A phenylalanine at the end of a helix marks the site we are looking at. It belongs to our target, a response regulatory domain-containing protein from Oxalobacteraceae.

Here is the target: MPTILIAEDNLDAMESLTEVLRTEGYAVLAAQDGQVAIEIAKVFKPDVVLTDIDMPNLDGLSLCFQIKANADLANIPVVLLSGRLPIYQPEGVFDVIQKPMLIEEVLSSVRAAVRHSKTSRMESEICTS

And here is our starting minibinder, 63 residues long: SMEEKMEELFEEILADFKASGGNLAAAVRRIKAEAEKNEMSDEEKAEFYDMMKPGFLEWLAQQ

Computed backbone of the complex, before any changes:
Amino acid sequence: MPTILIAEDNLDAMESLTEVLRTEGYAVLAAQDGQVAIEIAKVFKPDVVLTDIDMPNLDGLSLCFQIKANADLANIPVVLLSGRLPIYQPEGVFDVIQKPMLIEEVLSSVRAAVRHSKTSRMESEICTS
Amino acid sequence: SMEEKMEELFEEILADFKASGGNLAAAVRRIKAEAEKNEMSDEEKAEFYDMMKPGFLEWLAQQ
């Protein structure tokens, strides 16, 4: 069962995203800031990270950077939720969804990210000998 | 043994996590604190974390 880590400081948004993703059959891990999110990722190694950019303590861009800088986590695709304009995809980010987001955009991006995560794990396992 | 200690901690931490209604931040904080308190090596931490994951994911999947 794919595991999605959601980093979001807005409780209503967190509950909405959690419900949508659980209904699609994903396990959901929830963090209210990037510092908690990175610690959860280190312990539970989710298949995908879905993060808001603007969060207290550690923002979503910094969270993405720390994930990619950690060898054990670097293969985990990170999807950003952006309220910023213009929209661009920073290096190391799997996808960016502009707010206000459609449920279908979130599900499509997460589904693609989960597929990418599964492919990356299979390639790593084959190459280790 | 460290394996017995890890199993005891797992049962206790998972029970508290469930009782909290799924307070993951508190659970992760405790998992890290116990690993440090028991002076776990990097390899022992990886085993400890791998031990935790299935129980947490199984419970979350039922929610």
């Amino acid at each position: 069962m794919p595991t999605i880590l959601i980093a979001e400081d807005n409780l209503d948004a967190m509950e909405s995203l959690t419900e949508v993703l659980r209904t699609e059959g994903y396990a959901v891990l929830a963090a209210q800031d990037g510092q908690v999110a990175i610690e959860i990722a280190k312990v539970f190694k989710p298949d995908v990270v879905l993060t808001d950019i603007d969060m207290p303590n550690l923002d979503g861009l910094s969270l993405c950077f720390q994930i990619k800088a950690n060898a054990d986590l670097a293969n985990i695709p990170v999807v950003l939720l952006s309220g910023r304009l213009p929209i661009y995809q920073p290096e190391g980010v799997f996808d960016v969804i502009q707010k206000p987001m459609l449920i279908e955009e979130v599900l499509s991006s997460v589904r693609a990210a989960v597929r990418h995560s599964k492919t990356s794990r299979m390639e790593s396992e084959i190459c280790t000998s | 043994s460290m394996e017995e200690k890890m199993e005891e901690l797992f049962e206790e931490i998972l029970a508290d996590f469930k009782a909290s209604g799924g307070n993951l931040a508190a659970a992760v904080r405790r998992i890290k604190a116990e690993a440090e308190k028991n002076e776990m090596s990097d390899e022992e931490k990886a085993e400890f974390y791998d031990m935790m994951k299935p129980g947490f994911l199984e419970w979350l999947a039922q929610q």

That phenylalanine is F44. With the target's L29, V36, I40 and V43 it forms a hydrophobic patch, bordered by the acidic E39, and the binder lays its second and third helices across it. All the structures and binding effects here come from computation, not measurement, so they may be mistaken. In each round, a script makes replacements in the best design so far, which we will call the parent sequence.

## Round 1: M52F

We begin in the binder's third helix with M52F, where the methionine only grazes the target's F44. The replacement is predicted to be harmful, so we keep the starting design. The new ring also just grazes F44, so it may add bulk without improving the fit. Elsewhere, binder K32 comes near the like charge of target K42.

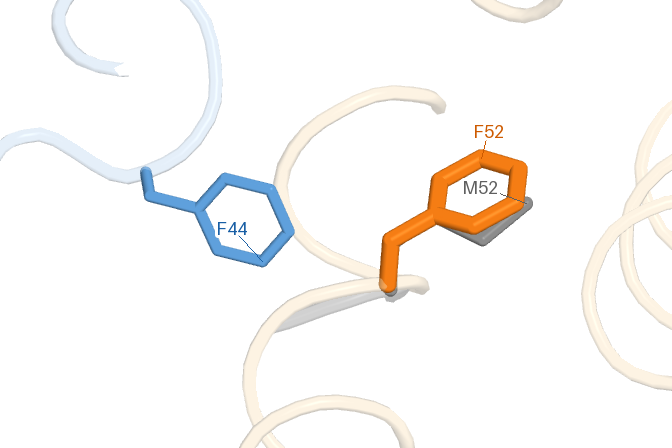
M52F beside the target's F44, with the old side chain gray, the new one orange and the target blue. Here and below, any dashes link polar atoms that lie close in one sampled model; only those that persist from model to model count as bonds in the text.

## Round 2: I31Y, K32N, Q63D

Binder I31 rests against target V43, K32 forms a salt bridge with target E39, and Q63 brushes target R22. Together, I31Y, K32N and Q63D are expected to hurt badly. The binder can no longer be placed reliably. A bulky tyrosine and a lost charge pair are both plausible causes.

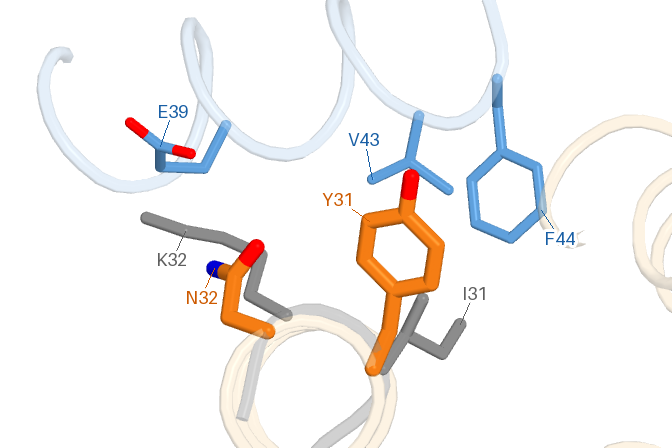
I31Y and K32N, laid onto the parent's pose, near target E39, V43 and F44.

## Round 3: V28I, F56W, L60I

Now consider V28I, F56W and L60I. The binder's V28 nestles among target E39, I40 and F44, F56 meets that same phenylalanine, and L60 skims the target's R22, V28 and L29. This set is predicted to be very harmful, with no dependable bound arrangement. Perhaps the larger side chains at 28 and 56 lack room.

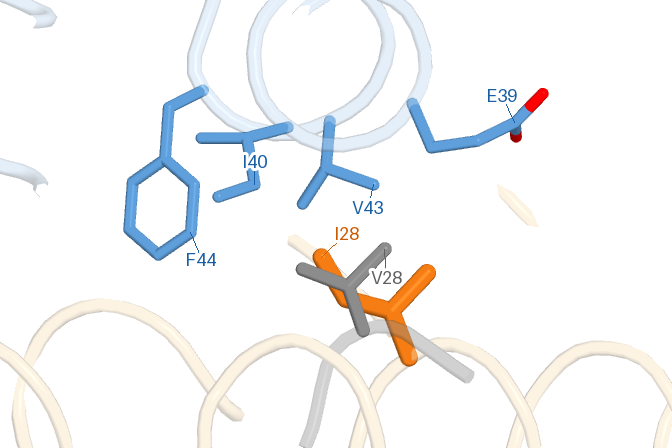
V28I among the target's E39, I40, V43 and F44.

## Round 4: Y49N, G55A, L60Q

Y49N, G55A and L60Q all fall in the third helix. Y49 leans on target V43, G55 has no regular partner, and L60 lightly touches target R22, V28 and L29. The combination is predicted to be helpful and becomes the parent sequence.

N49 still meets V43 and adds a hydrogen bond to its backbone, while A55 stays off the target and Q60 remains peripheral. Binder M52 now engages target F44 and L57 reaches target A27, although I31 lets go of V43. The hydrogen bond may matter, as may alanine's preference for helices, but we cannot separate them.

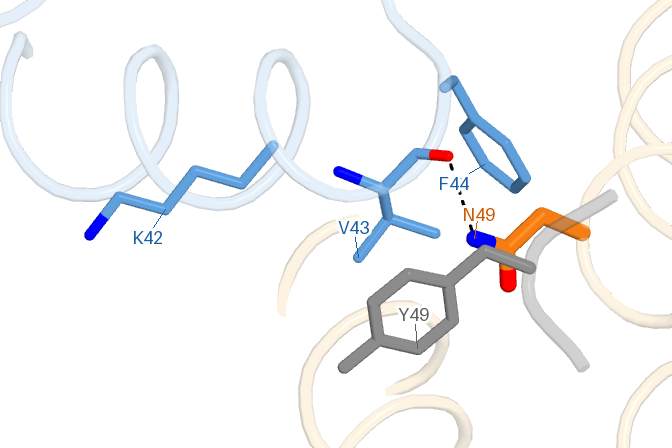
Y49N beside the target's K42, V43 and F44.

## Round 5: K53T, F56Q, A61V

Binder K53 lies along target T3 and F44 and hydrogen-bonds to the F44 backbone. F56 also contacts F44, while A61 has no lasting contact. K53T, F56Q and A61V are expected to hurt greatly, and no convincing complex emerges. A short threonine and a polar glutamine probably cover the target's ring poorly.

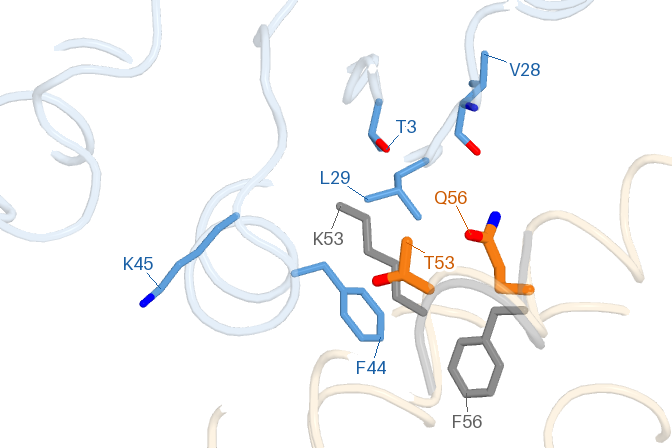
K53T and F56Q, overlaid on the parent's pose, near target T3, L29, F44 and K45.

## Round 6: V28E, I31L, Q60E

What about V28E, I31L and Q60E? Binder V28 now contacts target E39, I40, V43 and F44, I31 touches F44, and Q60 grazes the target's R22 and V28. The trio is predicted to be very harmful, leaving the binder's position uncertain. One suspect is E28, which would bring a negative charge into hydrophobic surroundings beside the target's own glutamate.

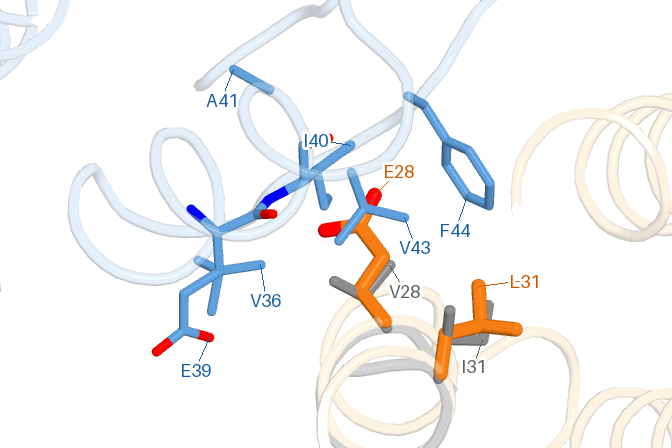
V28E and I31L, laid onto the parent's pose, facing target E39, I40, V43 and F44.

## Round 7: V28Y, N49I, A61Y

V28Y changes that same central valine, N49I changes the asparagine bonded to target V43, and A61Y alters a residue without a steady partner. These are expected to hurt severely. With no trustworthy complex, we can only infer why: tyrosine may be too large at 28, and isoleucine's side chain cannot form a hydrogen bond.

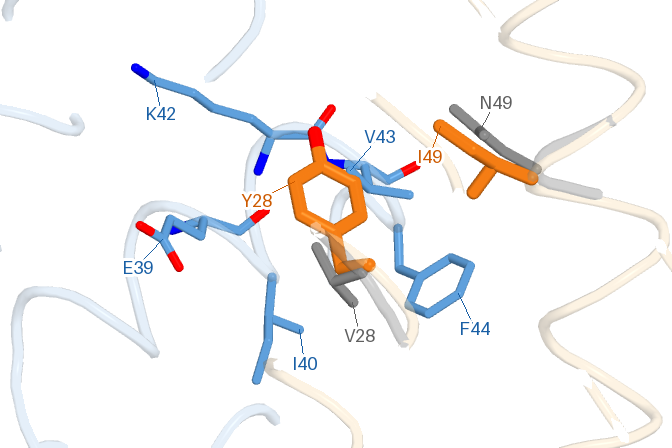
V28Y and N49I, overlaid on the parent's pose, near target E39, I40, V43 and F44.

## Round 8: L9I

We move to the first helix for L9I, where the leucine has no sustained contact with the target. This replacement is predicted to be harmful. Isoleucine stays off the target too, yet binder K53 loses its hydrogen bond to the backbone of target F44. Branching nearer the backbone might shift how the binder's helices fit together.

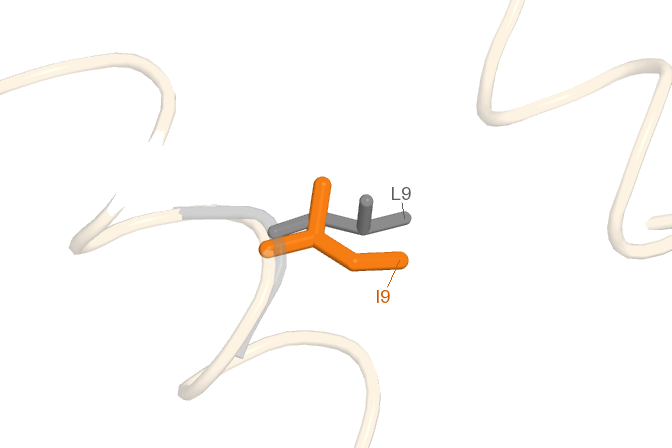
L9I, with no target residue close enough to draw.

## Round 9: M51K

M51K puts a charge in the third helix, at another position without steady target contact. It is expected to help, and we carry it forward. The lysine does not engage the target either, but binder I31 regains target V43. Lysine may suit a position facing water, though the contacts offer no direct explanation.

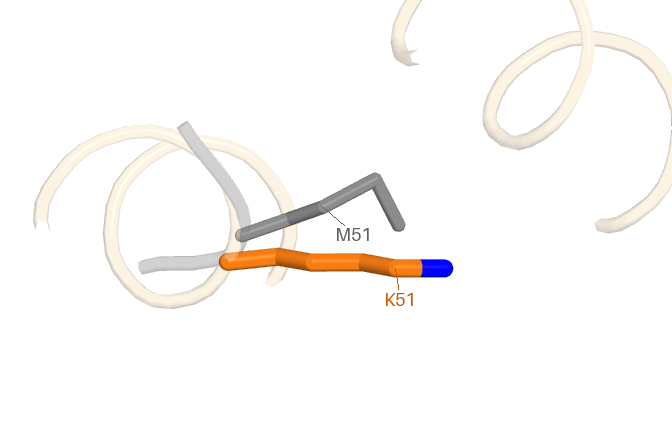
M51K, with no target residue near enough to show.

## Round 10: A25V, F56Y, L57Y

Binder A25 touches target V36, F56 meets target F44, and L57 covers A27 and L29 on a target strand. Enlarging all three through A25V, F56Y and L57Y is predicted to be highly harmful. The binder finds no clear seat, possibly because the tyrosines crowd the third helix away from the target.

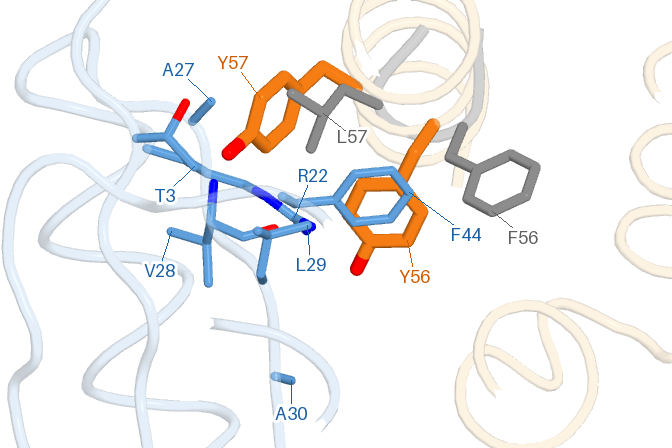
L57Y and F56Y, laid onto the parent's pose, near target A27, L29 and F44.

## Round 11: L24I, A25V, Q60R

Next come L24I, A25V and Q60R. The binder's L24 spans target L29, I40 and F44, A25 meets target V36, and Q60 skims target R22 and V28. The set is expected to hurt a great deal. I24 keeps only F44, V25 still meets V36, and R60 sits near the positive R22. Lost hydrophobic contact and charge repulsion could both contribute.

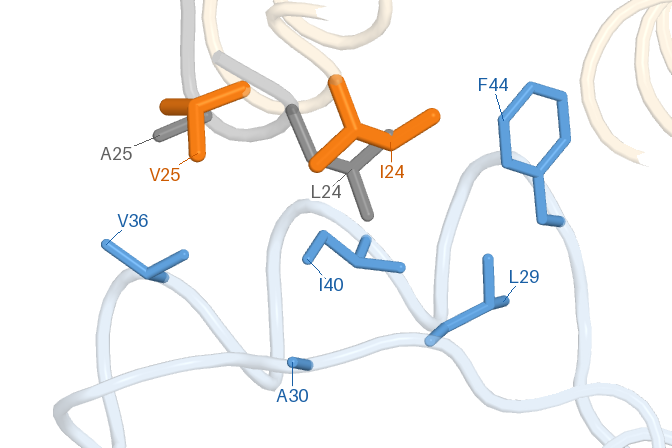
L24I and A25V beside the target's L29, V36, I40 and F44.

## Round 12: L24R

L24R changes only the leucine that bridges target L29, I40 and F44. It is predicted to be very harmful, and the binder loses any reliable placement. Here we can assign the effect to one replacement. The likely reason is that these hydrophobic neighbors cannot compensate for taking arginine's charge out of water.

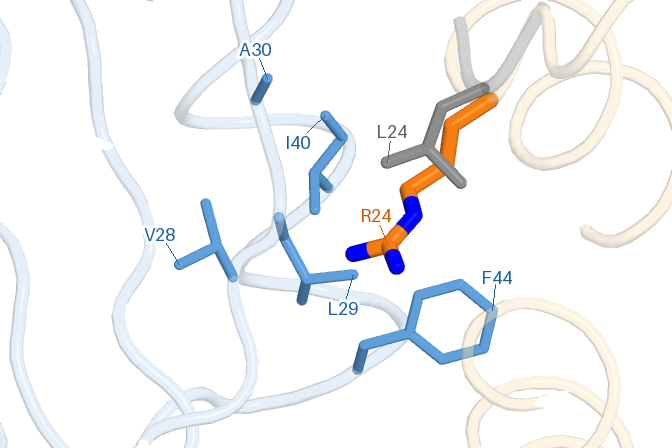
L24R, overlaid on the parent's pose, near target L29, I40 and F44.

## Round 13: L24P, R29H, Q60N

L24P alters the same leucine, R29H replaces an arginine salt-bridged to target E39, and Q60N shortens the glutamine near target R22. Together they are expected to hurt badly. No credible complex results. Proline may distort the second helix, and histidine, shorter and mostly neutral, is unlikely to preserve the salt bridge.

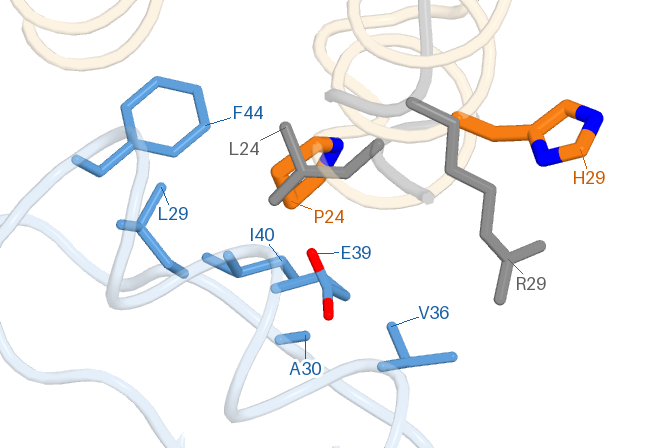
L24P and R29H with the target's L29, E39, I40 and F44.

## Round 14: I31A

In the parent sequence, I31 lies against target V43 and F44, and I31A trims it to a methyl group. That alone is predicted to be severely harmful, with no well-defined bound position. The isoleucine's bulk probably fills space at the interface, supports the binder's own fold, or both.

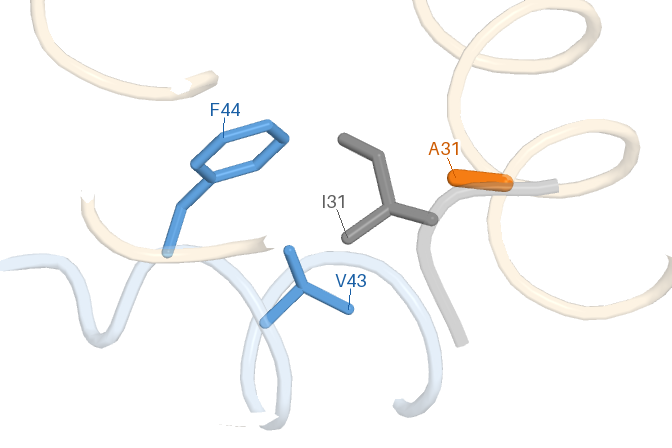
I31A beside the target's V43 and F44.

## Round 15: L24F, V28A, Q60M

L24F enlarges one residue touching target I40 and F44, V28A shrinks another, and Q60M changes the light contact with target R22 and V28. The combination is expected to hurt greatly, and where the binder sits becomes unclear. It may be that extra volume at 24 cannot make up for a hollow at 28.

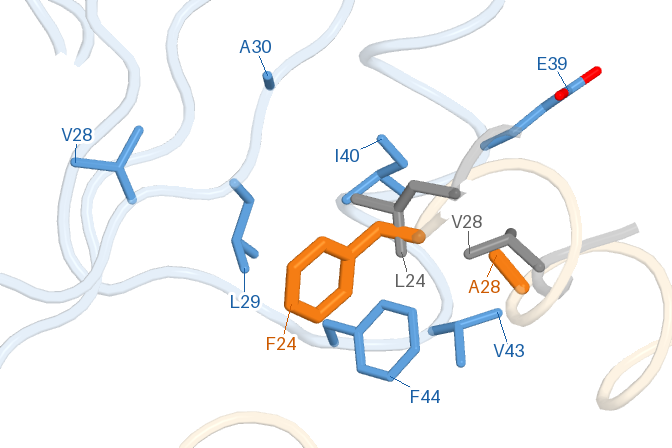
V28A and L24F among the target's L29, E39, I40, V43 and F44.

## Round 16: K32L, F56I

Now take K32L and F56I. Binder K32 no longer has a steady partner in this parent sequence, while F56 still rests against target F44. The pair is predicted to be helpful, and both join the parent sequence.

L32 contacts target E39 and V43, and I56 keeps F44, although binder I31 loses touch with that ring. Leucine plausibly extends the hydrophobic face while binder R29 pairs with the charge of E39, but either replacement could account for the gain.

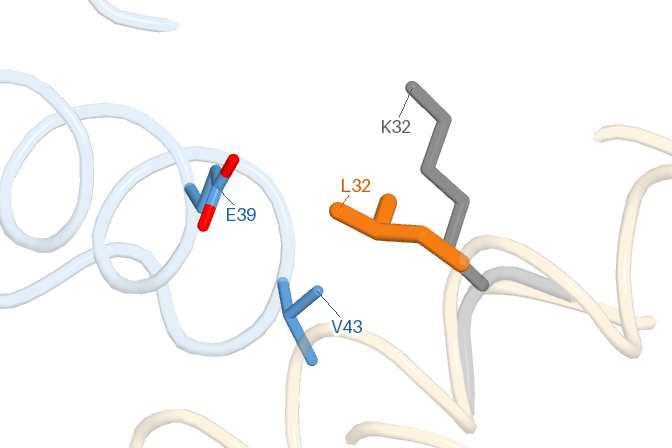
K32L beside the target's E39 and V43.

## Round 17: A25W

A25W puts a large ring where alanine touches target V36. It is expected to hurt, so the alanine stays. Yet tryptophan reaches target V36 and E39, and binder L24 and I31 both pick up target F44. The added contacts do not explain the outcome.

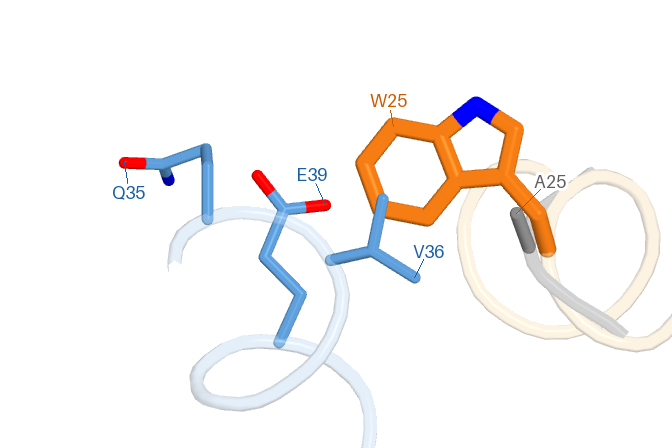
A25W beside the target's Q35, V36 and E39.

## Round 18: R29N, L57N, Q60Y

Binder R29 pairs with target E39, L57 covers target A27 and L29, and Q60 brushes target R22, V28 and L29. R29N, L57N and Q60Y are predicted to be very harmful, giving no dependable complex. The asparagines would probably give up both the salt bridge and the hydrophobic cover over the strand.

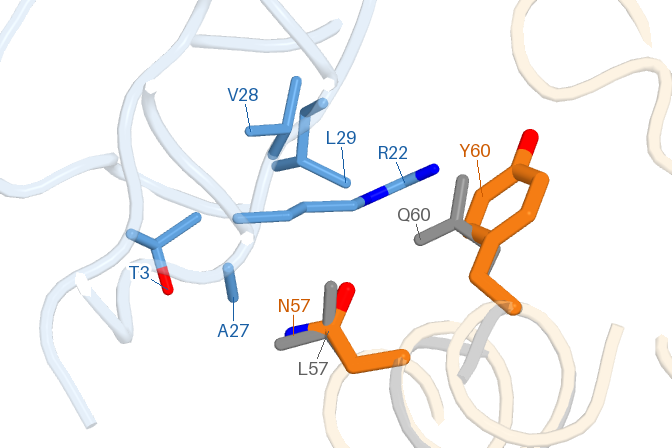
L57N and Q60Y, laid onto the parent's pose, near target R22, A27, V28 and L29.

## What the predictions favor

The best design comes from round 16 and carries Y49N, G55A, L60Q, M51K, K32L and F56I. It is predicted to be far better than the start, and its interface is modelled with confidence.

Here is its sequence: SMEEKMEELFEEILADFKASGGNLAAAVRRILAEAEKNEMSDEEKAEFNDKMKPAILEWQAQQ

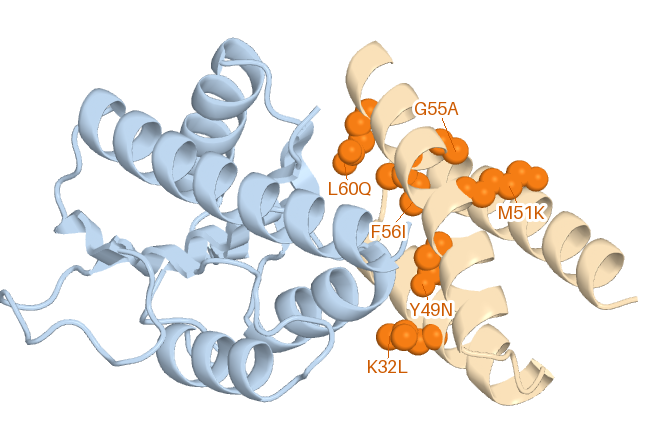
The whole complex, with the target pale blue, the binder pale orange and side chains that differ from the start as orange spheres.

So what does this target want? On the binder's second helix, the predictions favor modest hydrophobic side chains: L24 over target L29 and I40, a small A25 against target V36, V28 in the middle of the patch, and I31 and L32 at target V43. Binder R29 supplies a positive charge for target E39.

On the third helix, they favor M52, I56 and the long side chain of K53 around target F44, with L57 over target A27 and L29. Binder N49 and K53 add hydrogen bonds to the target's backbone at V43 and F44, respectively. Positions off the interface matter too, with leucine preferred over isoleucine at 9 and lysine over methionine at 51.

The clearest things to avoid come from single replacements: arginine at 24, alanine at 31, tryptophan at 25 and phenylalanine at 52. Every design that changes binder V28 or L57 also fares much worse, though always with other replacements alongside. Overall, the predictions favor a close, largely aliphatic fit around the target's phenylalanine, with charges and hydrogen bonds at the rim.